A methionine sat in the loop between two helices of the mobilization protein MobB, at one end of a largely hydrophobic site. The design aimed at this site was an 87-residue helical minibinder.

Target sequence: MLKNRAAIKSVAIYLRMTAKDKAAIEERAKERKMTVTEYLTRTGLARLTRQRADVDAIHQLRLCVEELKGIHRALQLLPTEAPMIDPATLEQTMQEICAAIQRIWRKGERG

Starting binder: GKSREERRREVRRRLERLLARLQELIRRYFPDASPEERREVEAALREAARAGEDGRPVRPPPDLTPFAVLAFLRFMVEVAMRELSAA

Predicted starting complex, target first:
Amino acid sequence: MLKNRAAIKSVAIYLRMTAKDKAAIEERAKERKMTVTEYLTRTGLARLTRQRADVDAIHQLRLCVEELKGIHRALQLLPTEAPMIDPATLEQTMQEICAAIQRIWRKGERG
Amino acid sequence: GKSREERRREVRRRLERLLARLQELIRRYFPDASPEERREVEAALREAARAGEDGRPVRPPPDLTPFAVLAFLRFMVEVAMRELSAA
Repeated sequence: MLKNRAAIKSVAIYLRMTAKDKAAIEERAKERKMTVTEYLTRTGLARLTRQRADVDAIHQLRLCVEELKGIHRALQLLPTEAPMIDPATLEQTMQEICAAIQRIWRKGERG
Repeated sequence: GKSREERRREVRRRLERLLARLQELIRRYFPDASPEERREVEAALREAARAGEDGRPVRPPPDLTPFAVLAFLRFMVEVAMRELSAA
């Protein structure tokens, strides 16, 4: 019975990093039941595909934020005696989330 | 115009739809959050819940991953659902 051969690895990349970063990468790979090489290869190659999925996901996130802003405004028109979060604070938090989404978008465009 | 109760029902439906959409986005697009990232987000959500209860500003970290943004959006929807139920 023939065993399935692993893909032949014909080249290498040499990485230098801090011990802390190496340990963190090893732990992330172990959690996913991957070798470090498999983990780094998947995450590196998926960056471009992940960027397209991230772009779609970021677009969907922006739609969700706009809907939440609309819902928040509608809630302010409904009498509430004891709101759990101050309306001004909630609005500021939504603006900070929007800014974070835009930062993720810009990083994705450069990466 | 619309009655108060009609407006409440509409807001509830919008929140439920939004919550379901956020859960789908988390499942579909962000299955790879590391335990470290999940722990950090969970700690930030606990602090956000505490701040909300105390009337303090609720703030996400300045450099969020998409997973963290989704988690904070889900938290905000859950707060809105509780506020709607209390009103």

All structures were predicted, and every effect came from comparing modelled interfaces rather than from measurement.

Round 1 introduced L15I, V58I, M76L and E83N into the binder. On the target, Leu15 had touched Ile71, Val58 had met Ile85 and Thr93, Met76 had lain among Leu68, Leu90 and Thr93, and Glu83 had rested against Pro83. Computed binding went up, and this variant became the parent sequence. Binder Leu76 additionally reached target Met94, while Asn83 hydrogen-bonded to the backbone of target Met84. Closer hydrophobic packing or the new bond may have helped, but neither was isolated.

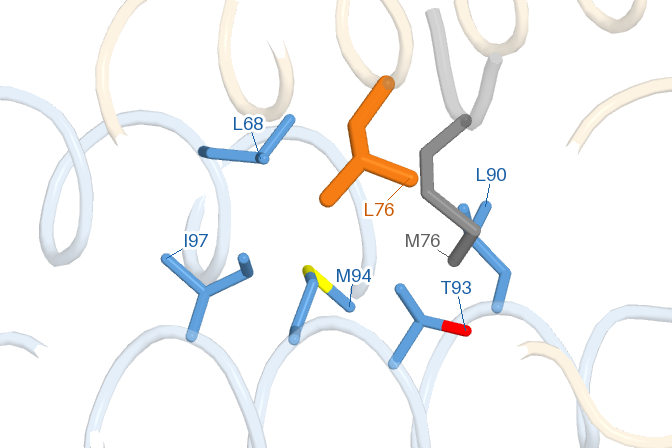
M76L among target Leu68, Leu90, Thr93 and Met94, with the old side chain gray, the new one orange and target residues blue. Each close-up shows one of several predicted models, with close polar atoms joined by dashes; only those that persist from model to model count as bonds in the text.

Round 2 tried D32R, N83E and A87S. Binder Asp32 had no steady partner, Asn83 held target Pro83 and Met84, and Ala87 touched target Thr80. Predicted affinity fell sharply. Glu83 only grazed the target loop, and Ser87 lost contact. Unlike an amide, a carboxylate cannot donate a hydrogen bond, which may have suited this loop less well.

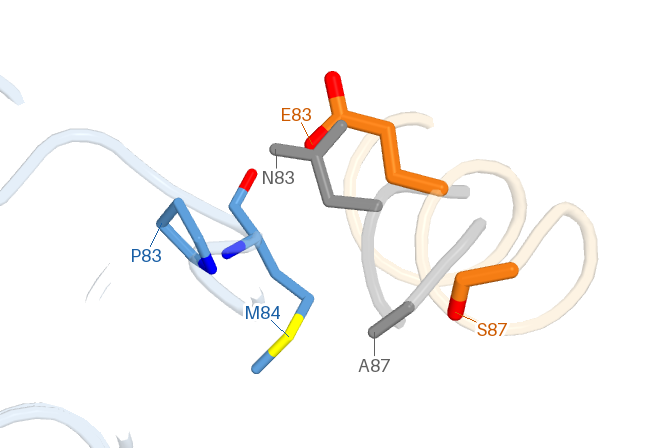
N83E and A87S near target Pro83 and Met84, with the old binder superimposed on the new pose.

Round 3 combined R21I, Y29K and R56M. Arg21 had contacted target Cys64, Tyr29 had covered target Asp56 and Ala57, and Arg56 had brushed target Thr89. The set was predicted to destabilize the complex greatly. Ile21 added target Leu63, but Lys29 made only faint contacts, so losing the aromatic ring was a plausible cost.

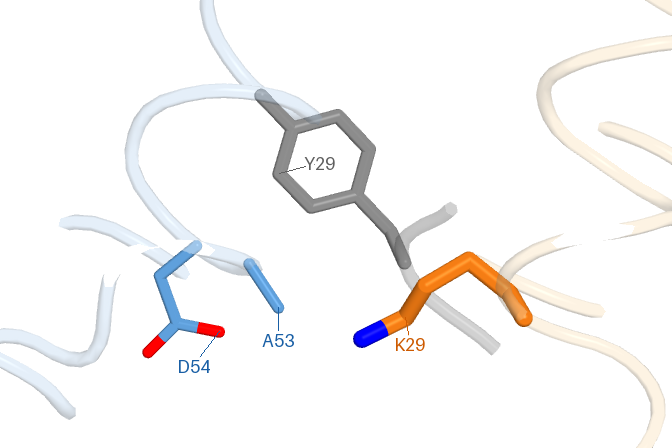
Y29K near target Ala53 and Asp54, with the old binder overlaid on the new pose.

In round 4 came V11I, N83Q and L84N. Val11 and Leu84 shared target Leu75, Val11 also reached target Leu78, and Asn83 bonded to the loop. Computed binding was essentially unchanged, and the parent sequence was kept. Ile11 gained target Ala74, while Gln83 traded the hydrogen bond for contact with target Leu75 and Met84. Gains and losses perhaps cancelled.

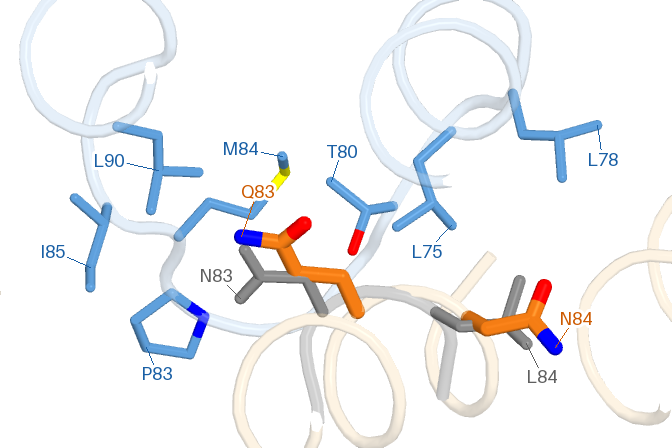
N83Q and L84N beside target Leu75, Pro83 and Met84.

Round 5 made D32I, F75E and A86P. Asp32 was unengaged, Phe75 leaned on target Ile85, and Ala86 skimmed target Thr80 and Ala82. The predicted effect was negative. Neither Glu75 nor Pro86 kept a steady contact. A charge probably substituted poorly for the ring, and proline may have disturbed the helix end.

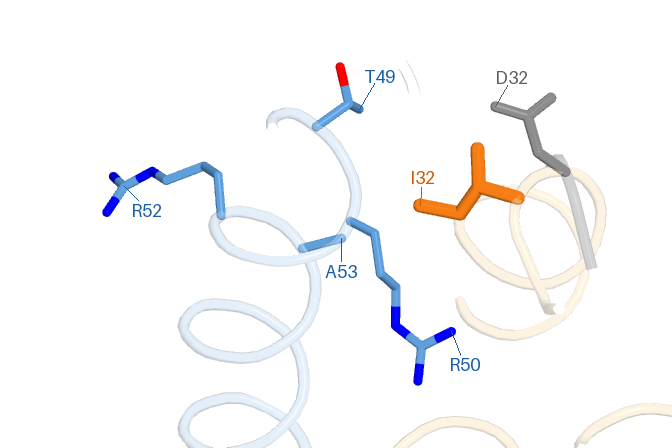
D32I near target Arg50 and Ala53.

Round 6 altered a binder loop with R56Q, P57Y and I58Y. Arg56 and Pro57 had lightly touched target Thr89 and Gln92, respectively, and Ile58 had lain against target Ile85 and Thr93. Predicted affinity fell. Tyr57 engaged target Gln92 and Thr93, but Tyr58 lost target Ile85, suggesting that a ring fitted worse there than a compact, branched side chain.

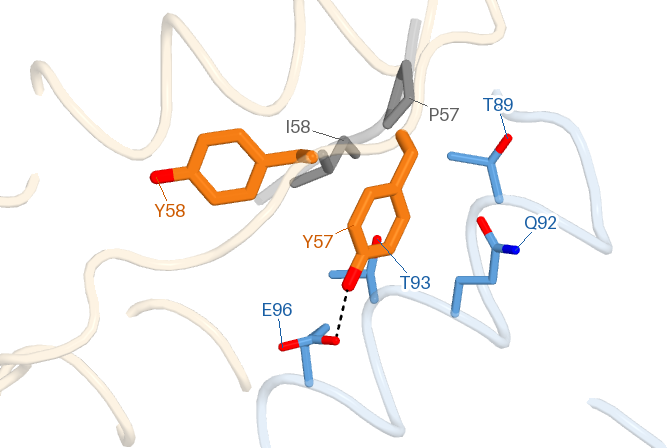
P57Y and I58Y near target Gln92 and Thr93, with the old binder superimposed on the new pose.

Round 7 brought R7L, P66L and A86R. Arg7 had grazed target Leu78, Pro66 had touched target Ile104, and Ala86 had skimmed the target loop. The combination was computed to be favorable and was carried forward. Leu7 settled against target Leu77 and Leu78, and Leu66 bridged target Leu61 and Ile104. Arg86 hydrogen-bonded with target Thr80 and Ala82 and lay along Met84. Broader hydrophobic coverage at both ends of the site was a likely contributor.

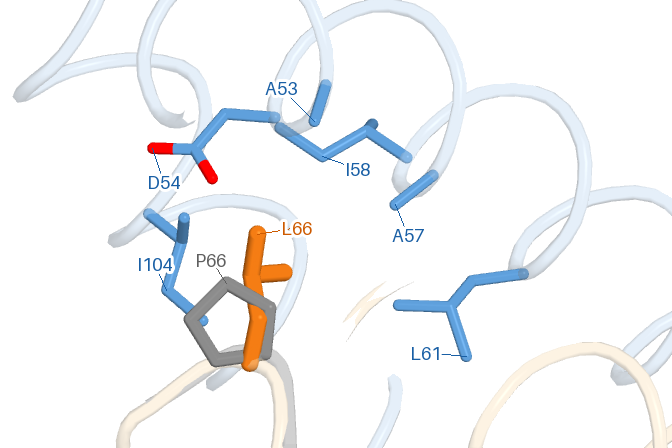
P66L beside target Leu61 and Ile104.

Round 8 tested I15Y, L66Y and R86E, at positions touching target Ile71, the Leu61 and Ile104 patch, and the loop, respectively. Computed binding went down steeply. Both tyrosines retained those partners, but Glu86 disengaged, and binder Leu18 and Phe75 lost target Ile71 and Ile85. Crowding by the rings or the reversed charge could have been responsible.

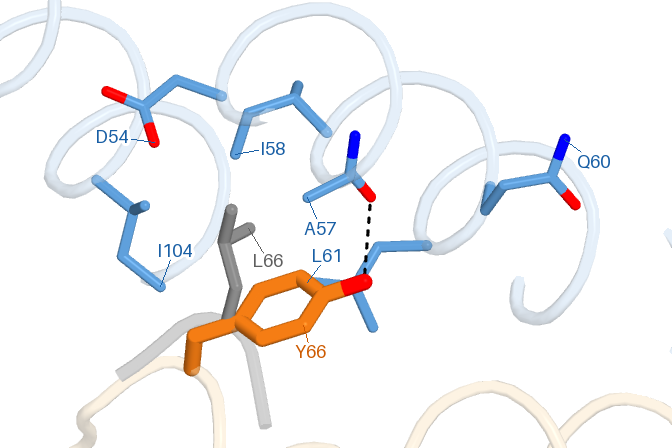
L66Y among target Ala57, Leu61 and Ile104.

Round 9 comprised R8K, N83T, L84N and R86A. Arg8 had brushed target Leu78, Leu84 had met target Leu75, and Asn83 and Arg86 had bonded to the loop. The predicted effect was strongly negative. The pose shifted, Thr83 made no hydrogen bonds to the target, and Asn84 and Ala86 lost contact. Removing neighboring anchors together probably loosened this end.

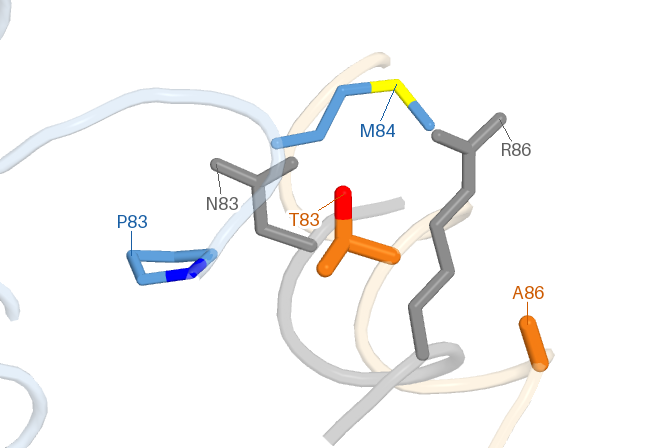
N83T and R86A near target Pro83 and Met84, with the old binder overlaid on the new pose.

Round 10 joined P60V and T65S with R86A. Pro60 had rested on target Glu96 and Ile97, Thr65 had grazed target Ile104, and Arg86 had held the loop. Predicted affinity stayed about level, so the parent sequence remained. Val60 gained a backbone hydrogen bond to target Glu96, and Ala86 kept the one to target Thr80. Either the arginine side chain was dispensable or the new bond offset its loss.

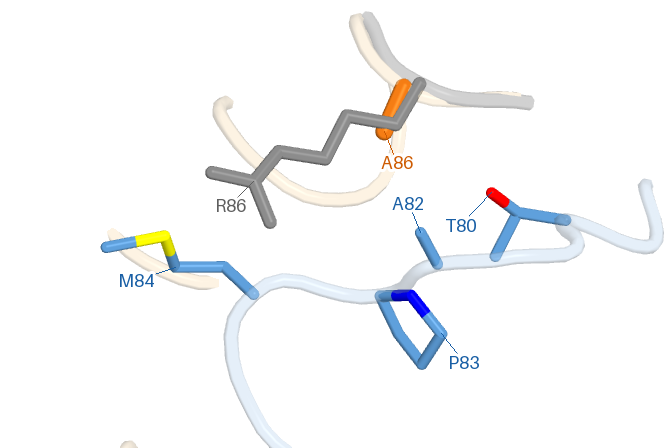
R86A beside target Thr80, Ala82 and Met84.

The replacements in round 11 were L7R, G52A and L84N. Leu7 had covered target Leu77 and Leu78, Gly52 had lain just within reach of target Met84 and Ile85, and Leu84 had touched target Leu75. Together they were computed to be highly unfavorable. Arg7 lost target Leu77, Ala52 pressed on target Ile85, and Arg86 lost its bond to target Thr80. Reduced hydrophobic cover and crowding by the added methyl were both plausible causes.

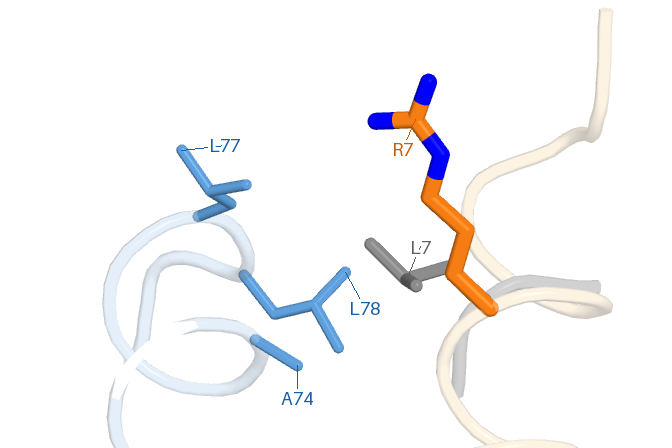
L7R near target Ala74, Leu77 and Leu78.

Round 12 applied R21S, L76K, R86Q and A87L. Arg21 had hydrogen-bonded to target Gln60, Leu76 had nestled among target Leu68, Thr93 and Met94, and Arg86 and Ala87 had contacted the loop. Predicted affinity fell drastically. The binder could not be placed reliably, leaving its contacts unknown, although burying lysine's charge in a hydrophobic pocket was the chief suspect.

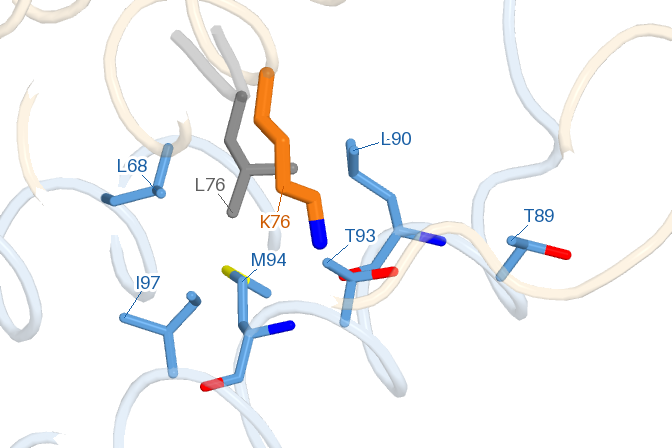
L76K with target Leu68, Thr93 and Met94, the variant superimposed on the parent's pose.

Round 13 introduced R8S, F75I and L84F. Arg8 had marginal contact with target Leu78, while Phe75 and Leu84 sat against target Ile85 and Leu75. These changes were predicted to destabilize the complex severely. No trustworthy arrangement emerged, so contacts could not explain the result.

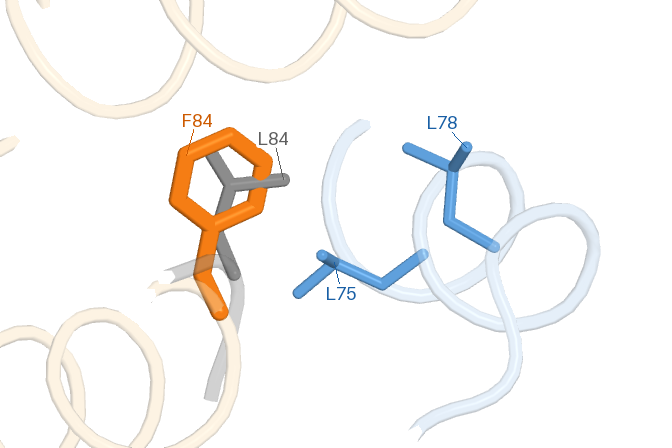
L84F with target Leu75 and Leu78, the variant overlaid on the parent's pose.

Round 14 grouped L7R, E53R and N83E. Leu7 had covered target Leu77 and Leu78, Glu53 had skimmed target Met84 and Ile85, and Asn83 had bonded to the backbone of that same pair. Computed binding went down. Glu83 preserved those bonds this time, but Arg7 scarcely reached target Leu78 and Arg53 had no steady partner. Lost leucine packing seemed a likely cost.

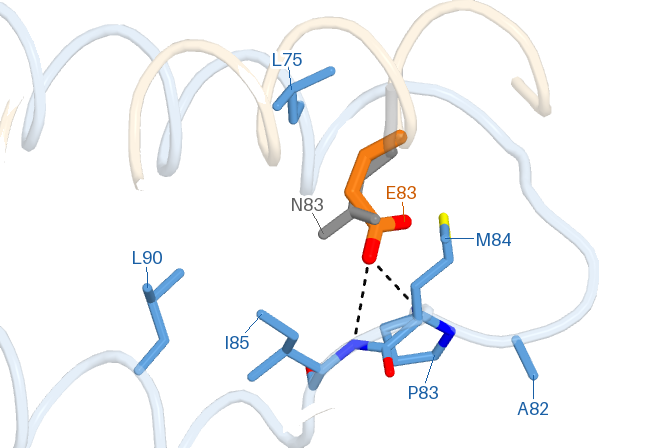
N83E beside target Pro83, Met84 and Ile85.

Round 15 tried L25I, G52A, R74V and V79L. Leu25 had touched target Gln60, Gly52 had bordered the target loop, Arg74 had no steady partner, and Val79 had fitted among target Met84, Ile85 and Leu90. A large negative effect was predicted. Leu79 lost target Leu90, and Phe75 lost target Ile85. Extra bulk at binder positions 52 and 79 may have spoiled a close fit.

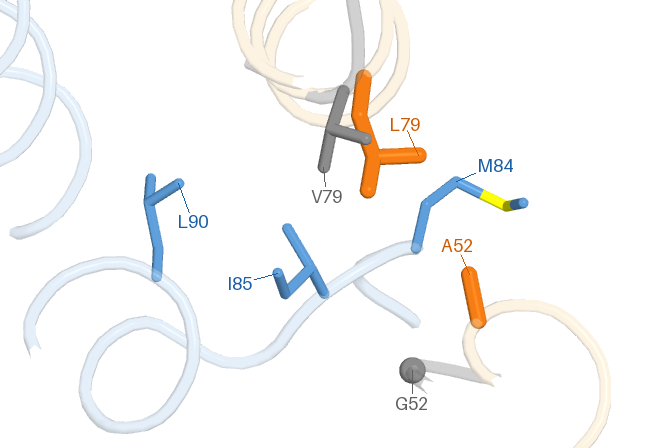
V79L and G52A near target Met84, Ile85 and Leu90.

Round 16 combined L25I, P60V and L70N. Leu25 had met target Gln60, Pro60 target Glu96 and Ile97, and Leu70 target Leu61. Predicted affinity rose, and the set was kept. Ile25 added target Leu61, Asn70 retained it, and Val60 again formed a backbone hydrogen bond to target Glu96. Valine supplies a backbone NH that proline lacks, which may have helped, although both P60V and L25I had appeared earlier in sets that brought no gain.

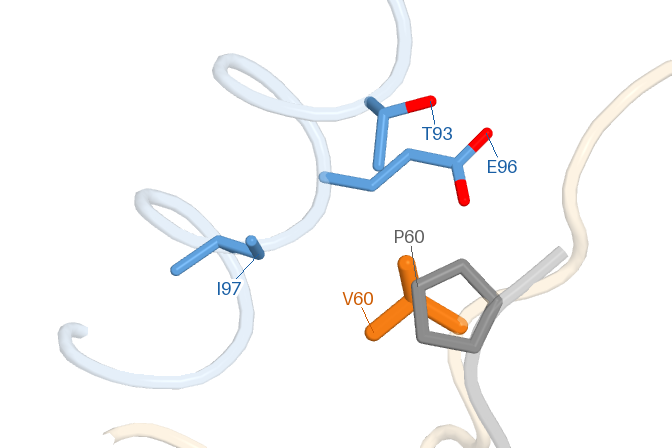
P60V beside target Thr93, Glu96 and Ile97.

The best design came from round 16 and retained the replacements of rounds 1 and 7. Its interface was confidently modelled, with computed binding far above that of the start.

Final binder: GKSREELRREVRRRIERLLARLQEIIRRYFPDASPEERREVEAALREAARAGEDGRPIRVPPDLTLFAVNAFLRFLVEVAMRNLSRA

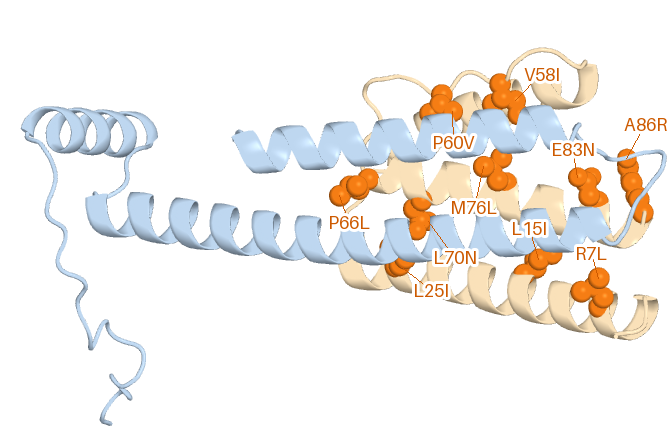
The final complex, with the target pale blue, the binder pale orange and side chains differing from the start as orange spheres.

Overall, the predictions favored hydrophobic coverage of both target helices, with hydrogen bonds at the edges, though no replacement was tested alone. Aliphatic binder residues at 7, 11, 15, 18 and 25 followed the target from Leu78 to Leu61, flanked by Tyr29 and a salt bridge from Arg14 to target Glu67. Binder Leu66, Val69, Leu73 and Leu76 spanned the two helices, and Val60 offered its backbone to target Glu96. Around target Met84 and Ile85, the favored binder had glycine at 52, compact branched residues at 58 and 79, phenylalanine at 75 and an amide at 83. The predictions disfavored sets that put charge at 7, 75 or 76, replaced Tyr29 with lysine, added bulk against the target loop, or removed several of the binder's anchors on that loop at once.